Student: A lysine sits beside a hydrophobic patch on our target, a ubiquitin-like domain-containing protein from Eubacteriales. The binder is an antibody Fv, with its heavy chain (HC) and light chain (LC) each numbered sequentially.

Target: MDKINVEVIVPAINKKYEFLLPIVMKVNVAKQLMTGIVCNLEGINFDNENLMLCYIDKGEEIGSNLSIEEAGIKDGSKLLMV

Starting design: VH: QVQLQESGPGLVKPSETLSLTCTVSGFSKGYAYYHWVRQAPGKGLEWLGVILDSGKPDYNTPFTSRLTISVDTSKNQFSLKLSSVTAADTAVYYCARLDLLNREHWGQGTLVTVSS VL: EIVLTQSPDFQSVTPKEKVTITCRASQSVSTRLHWYQQKPDQSPKLLIKHATTRESGIPSRFSGSGSGTDFTLTINSLEAEDAATYYCQQNYGILITFGQGTKLEIK

Computed backbone of the complex, before any changes:
Amino acid sequence: MDKINVEVIVPAINKKYEFLLPIVMKVNVAKQLMTGIVCNLEGINFDNENLMLCYIDKGEEIGSNLSIEEAGIKDGSKLLMV
Amino acid sequence: QVQLQESGPGLVKPSETLSLTCTVSGFSKGYAYYHWVRQAPGKGLEWLGVILDSGKPDYNTPFTSRLTISVDTSKNQFSLKLSSVTAADTAVYYCARLDLLNREHWGQGTLVTVSS
Amino acid sequence: EIVLTQSPDFQSVTPKEKVTITCRASQSVSTRLHWYQQKPDQSPKLLIKHATTRESGIPSRFSGSGSGTDFTLTINSLEAEDAATYYCQQNYGILITFGQGTKLEIK
């Protein structure tokens, strides 16, 4: 499976989104793209540099230099954008 | 609103290469999945392959030896080349774009006829 | 390759009736099953994504159900404009496949 569905929860705006992410994509690239998409959809201005992408179960920040696959993110995973 | 438009010759001779370009407009440069799908007259939909913005393609098994999909991000275009065509390759060819939110946009399709 | 088999191949239906179209996958595709509508001389149009989620702008009379290998598209009260060919599609694997199609006509 070369792409996975990932649910990203954005508590600051009480929204969640389902993204279809390539497993080879770097986490920092995915965060930048997803932040841009959320900002465009909601008409808001988040600073990507101030947001963290975290595992939902531990709240731990995901390593930015890892790929989605290397970070252990799987189809149906839930992440926090805080 | 994202729009896709297929372009290329509508008539191709047997044994030659079918070549199509899909031009994408009305969007910011975002990461997406770019697909080619075809439909022979009176038949169902057949997926040909996909290319990511990074330029990595994946092809449907019957086409792996004949099919090349490429992307030119500077022109907002992606392309299809199908070599060694026969009458069986006569079809309407569709391009499609799937974004990271799983939103889909299709071109209107272009008929390509393979005939002497 | 994941084969999708639709049933029926063809159905002639009276307006206002309920229509059920099924799609069976040769192996589990989880919820990665999508439904398309195609009218003559038009490109396919996404109706239902992820087995059950209606695409924006799709009338509520369309609904999808199922997971794994068995999926259903339901049109609860058929309108004349719903005459079309319907396809299921899976994107669980690297190789995307479509069902063979179900053609609906209005009596």

Tutor: That lysine is K3. All structures and binding effects here come from computer modelling rather than measurement.

Student: I'm deciding whether to order G to K at LC position 93. Does it bind better or worse than the start?

Tutor: Neither; predicted binding is about the same. The glycine in CDR-L3 has no steady contact, and lysine only grazes target D75. The start remains the incumbent, our best design so far.

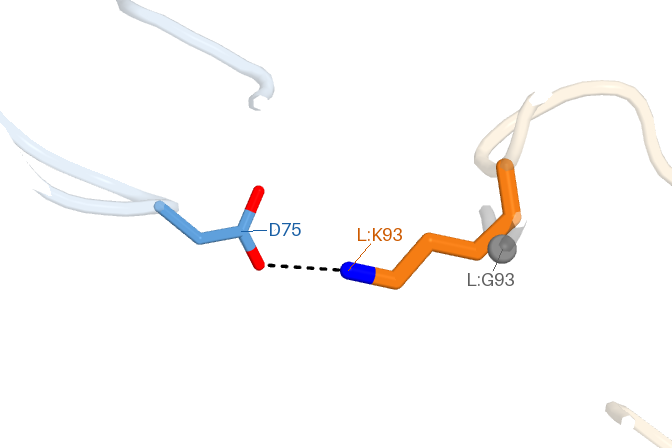
LC G to K at position 93 near target D75, with the old residue gray, the new orange and the target blue. Only one of the repeated predictions is pictured each time, with dashes for its possible hydrogen bonds; some don't hold up in repeat predictions, and the text doesn't count them.

Student: Is L to K at HC position 100 an upgrade or a downgrade?

Tutor: A large predicted downgrade. This CDR-H3 leucine makes a backbone-to-backbone hydrogen bond with target L20 and rests against target helix residues L33 and I37. The variant cannot be placed confidently, plausibly because a charge suits that greasy surface poorly.

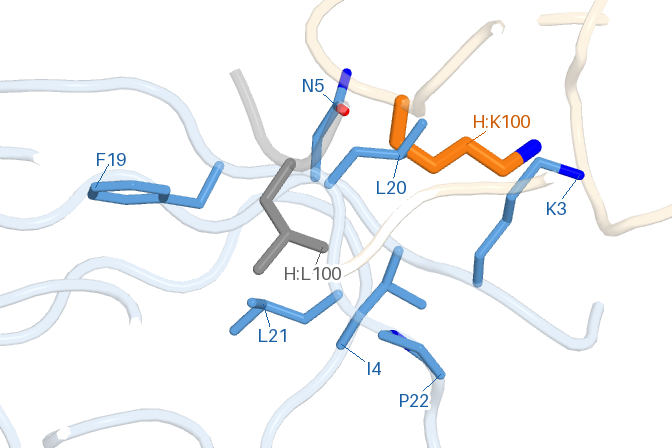
HC L to K at position 100, overlaid on the earlier pose near target F19, L20 and L21.

Student: Is binding enhanced by N to I at LC position 91?

Tutor: No, it is predicted to be greatly diminished. Asparagine only brushes target K3, and the variant has no reliable pose, so contacts don't explain the loss. A polar side chain may be preferable near that lysine.

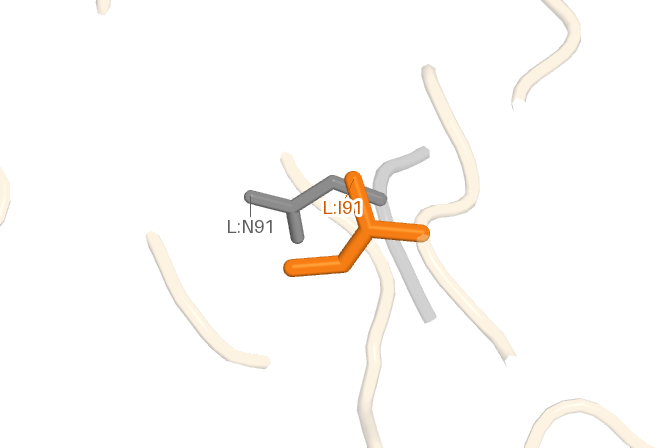
LC N to I at position 91, with no target residue close enough to draw.

Student: Can Y to F at HC position 33, with N to D at LC position 91, out-bind the incumbent?

Tutor: Yes, by a wide predicted margin, and both mutations carry forward. Phenylalanine keeps the ring against target K3, L20 and P22 but gives up a hydrogen bond to the L20 backbone. Aspartate packs against target K3 and pairs with its positive charge in a salt bridge. HC N102 also gains contacts with target N5 and L20, though LC R32 now sits near the like-charged K3. This round alone cannot divide the credit.

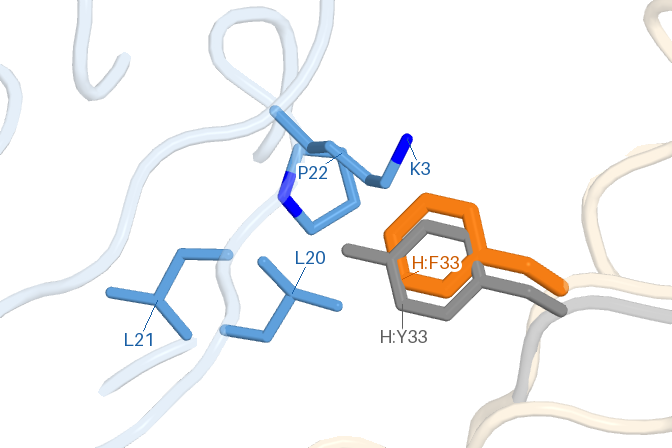
HC Y to F at position 33, beside target K3, L20 and P22.

Student: Is the variant with N to I at HC position 102 and R to I at LC position 32 predicted to be the better binder?

Tutor: No, predicted far worse, with no dependable pose. The asparagine hydrogen-bonds to target N5, while the arginine bonds to the target K3 backbone and forms a salt bridge with D75. Isoleucine side chains can do none of this, so either mutation could be responsible.

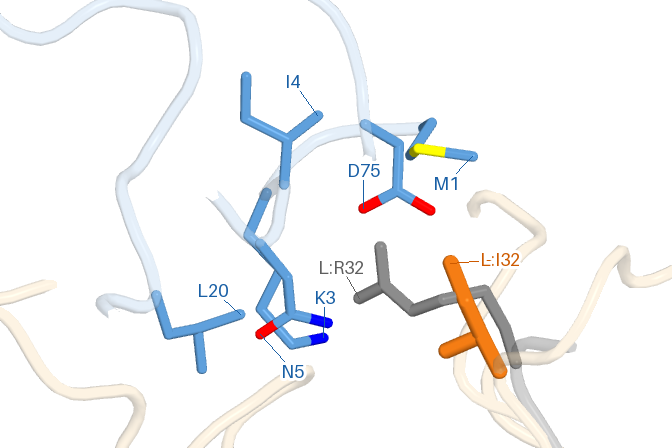
LC R to I at position 32, overlaid on the earlier pose near target K3, N5 and D75.

Student: Suppose I order L to W at HC position 98 with R to P at LC position 32. Better or worse?

Tutor: Worse; predicted binding drops sharply, and the placement is uncertain. Tryptophan may be too bulky where leucine meets target L20, while proline removes the charge that pairs with target D75 and may distort CDR-L1.

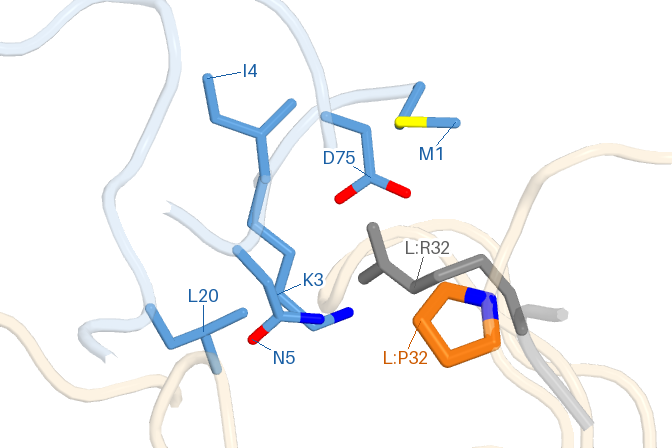
LC R to P at position 32, overlaid on the earlier pose near target K3, N5 and D75.

Student: Is F to Y at HC position 33, on its own, an upgrade or a downgrade?

Tutor: A predicted downgrade. The ring still meets target K3, L20 and P22, and the hydrogen bond to the L20 backbone returns. Perhaps that bond doesn't repay the cost of taking the hydroxyl out of water.

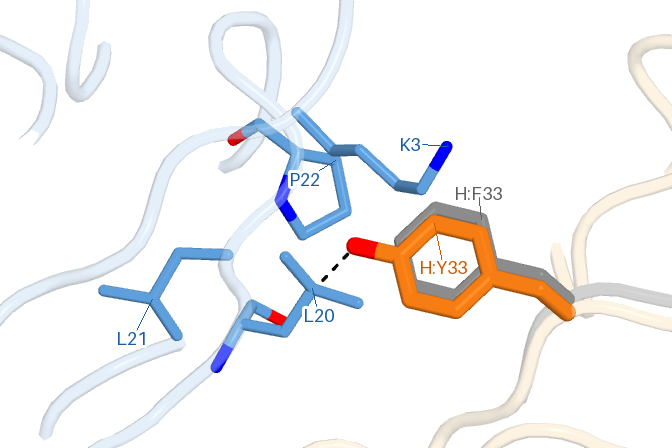
HC F to Y at position 33, beside target K3, L20 and P22.

Student: Is binding enhanced by L to A at HC position 100 plus L to Y at HC position 101?

Tutor: No, modelled binding is much diminished, and no trustworthy pose emerges. HC L100 covers target L33 and I37, and HC L101 covers target F19, I37 and L41. Alanine may leave a gap, tyrosine may crowd the patch, or both.

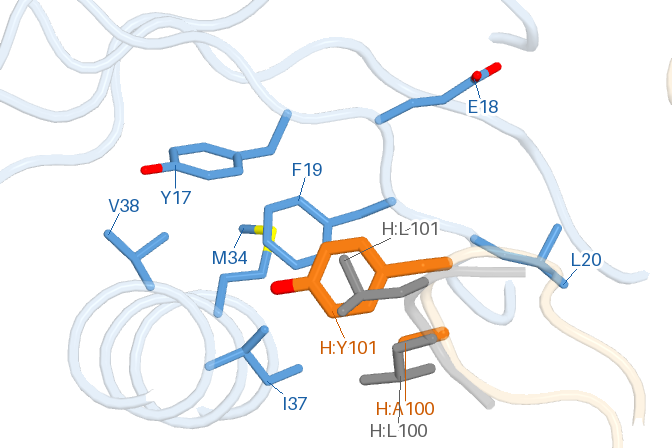
HC L to A at position 100 and L to Y at position 101, overlaid on the earlier pose near target F19, L20 and I37.

Student: Can Y to L at HC position 31, with F to Y at HC position 33, out-bind the incumbent?

Tutor: No, it is predicted to fall far short. HC Y31 lies across target P22, M25 and L33, whereas leucine hardly reaches M25. The tyrosine at HC position 33 meets target K3 and L20 but misses P22, and HC N102 comes off target L20. F to Y alone costs less, suggesting that the broad ring of HC Y31 matters.

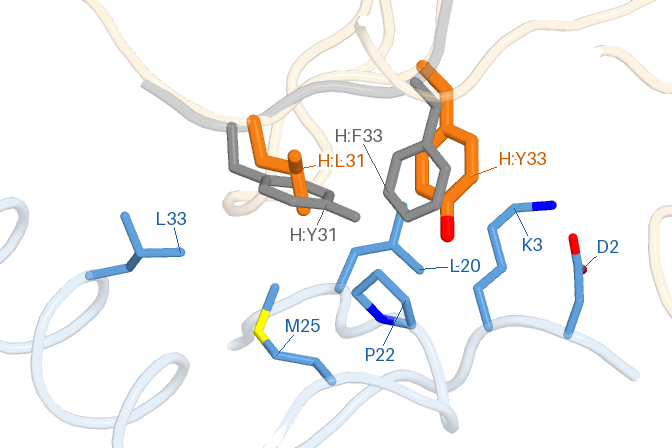
HC Y to L at position 31 and F to Y at position 33, near target L20, P22, M25 and L33.

Student: Is I to H at LC position 94 predicted to give the better binder?

Tutor: Yes, predicted better, and it becomes the incumbent. Isoleucine only skims target M1 and D2. Histidine lies against D2 and hydrogen-bonds to it, so a polar residue seems to suit this acidic spot. Meanwhile, LC R32 trades its bond to the target K3 backbone for one to N5, and HC N102 loses its packing with target L20.

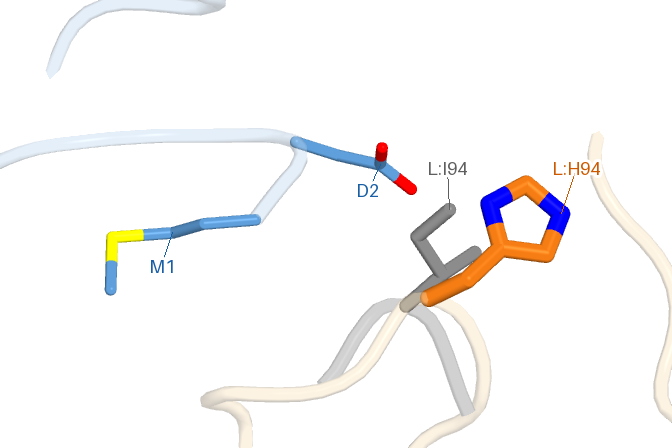
LC I to H at position 94, beside target M1 and D2.

Student: If I order F to L at HC position 33 with L to Y at HC position 101, should I expect better or worse binding?

Tutor: Worse; expected binding drops steeply, with no convincing pose. The pair removes the ring over target K3, L20 and P22 and puts a larger, more polar residue by target F19, I37 and L41. Both variants with HC Y101 fare badly, but neither isolates it.

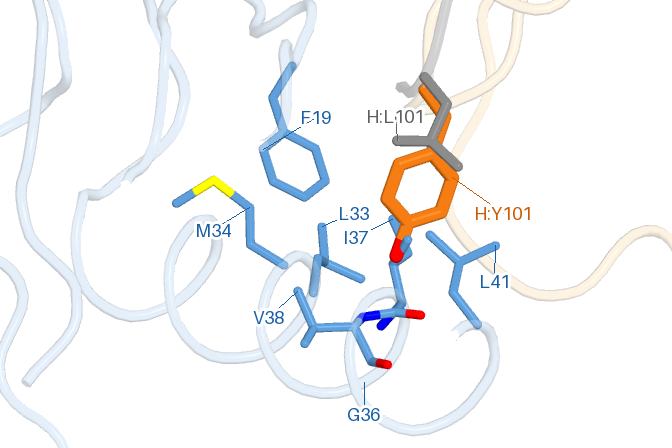
HC L to Y at position 101, overlaid on the earlier pose near target F19, I37 and L41.

Student: Is H to S at LC position 94 an upgrade or a downgrade?

Tutor: Neither; a predicted sideways move, so histidine stays. Serine gives up packing with target D2 but settles against M1, with backbone hydrogen bonds involving both. HC F33 and K56 gain target M1 and V24 respectively, while HC Y31 loses target P22. The changes appear to balance.

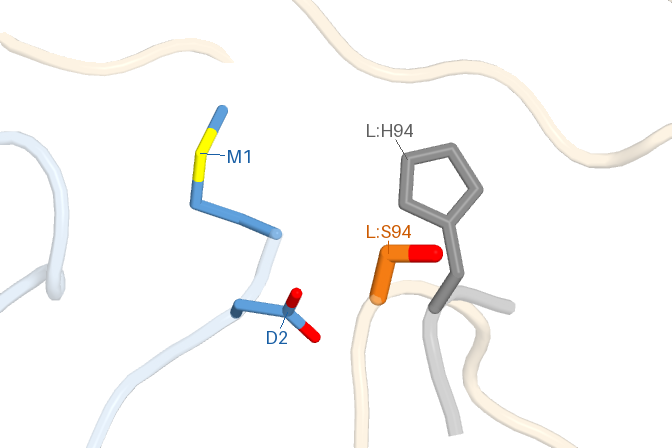
LC H to S at position 94, beside target M1 and D2.

Student: With LC H94 in place, is binding enhanced by F to Y at HC position 33?

Tutor: No, computed binding is greatly diminished. The bond to the target L20 backbone returns, but HC N102 and LC R32 lose their bonds to target N5, and LC D91 loses packing with target K3. LC R32 regains the K3 backbone and LC H50 leans on N5, apparently without making up the loss. One added hydrogen bond can come with costs elsewhere.

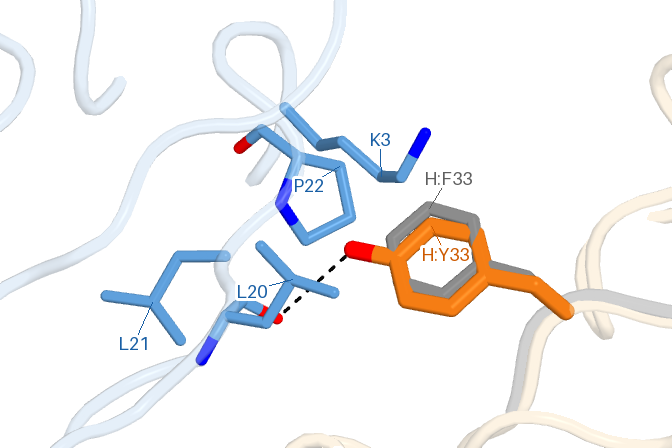
HC F to Y at position 33, among target K3, L20, L21 and P22.

Student: Can N to G at HC position 102, with I to Y at LC position 96, out-bind the incumbent?

Tutor: Yes, the prediction says it can, and both mutations are kept. Glycine gives up the hydrogen bond to target N5. Where isoleucine only grazes target K3, tyrosine hydrogen-bonds to it, lies against target M1 and bonds to the M1 backbone. HC F33 and V50 also close on M1, and HC K56 reaches target V24, though HC Y31 leaves target P22. Tyrosine's reach is a plausible explanation, but neither mutation is tested alone.

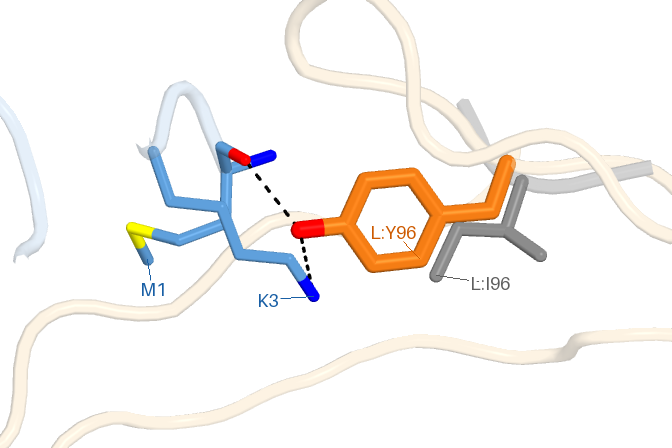
LC I to Y at position 96, beside target M1 and K3.

Student: Is L to D at HC position 52, with H to S at LC position 94, predicted to give the better binder?

Tutor: No, predicted comparable, so the incumbent stays. Aspartate keeps leucine's contact with target M1 but loses P22. Histidine by now packs against target M1 and pairs with its backbone; serine does likewise but lacks the backbone bond involving target D2. Packing is also lost between HC K56 and target V24, and between LC D91 and target K3. LC R32 is no longer close to K3's positive charge, which may compensate.

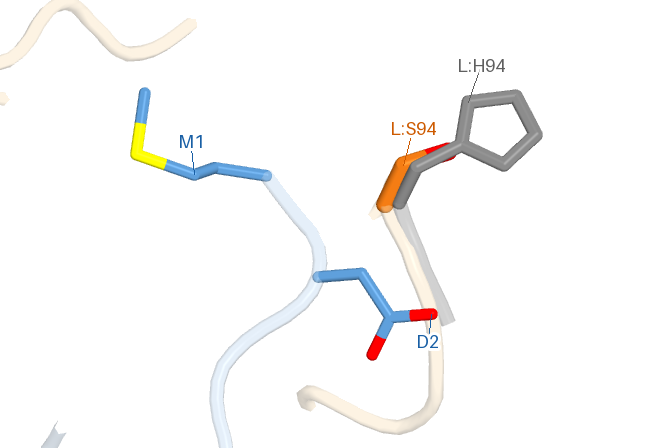
LC H to S at position 94, near target M1 and D2.

Student: Which design ranks best overall?

Tutor: The one carrying HC F33 and G102 with LC D91, H94 and Y96. It has a confidently modelled interface and is predicted to bind far better than the start.

Its sequence: VH: QVQLQESGPGLVKPSETLSLTCTVSGFSKGYAFYHWVRQAPGKGLEWLGVILDSGKPDYNTPFTSRLTISVDTSKNQFSLKLSSVTAADTAVYYCARLDLLGREHWGQGTLVTVSS VL: EIVLTQSPDFQSVTPKEKVTITCRASQSVSTRLHWYQQKPDQSPKLLIKHATTRESGIPSRFSGSGSGTDFTLTINSLEAEDAATYYCQQDYGHLYTFGQGTKLEIK

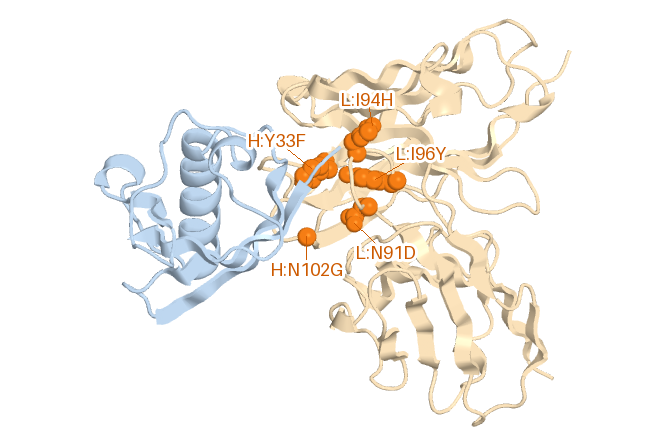
The final complex, with the target pale blue, the binder pale orange and side chains that differ from the start as orange spheres.

Student: So what does this target want from a binder?

Tutor: The predictions favor hydrophobic cover from the heavy chain: leucines at HC positions 98, 100 and 101 over target F19, L20 and the helix, HC Y31 against target M25 and L33, and HC F33 over target K3, L20 and P22.

From the light chain they favor polar partners: LC D91 for target K3, LC R32 for target N5 and D75, histidine or serine at LC position 94 by target M1 and D2, and LC Y96 reaching target M1 and K3. Several of these preferences rest on paired mutations.

They disfavor lysine at HC position 100, isoleucine at LC position 91 and tyrosine in place of HC F33, even when that tyrosine adds a hydrogen bond.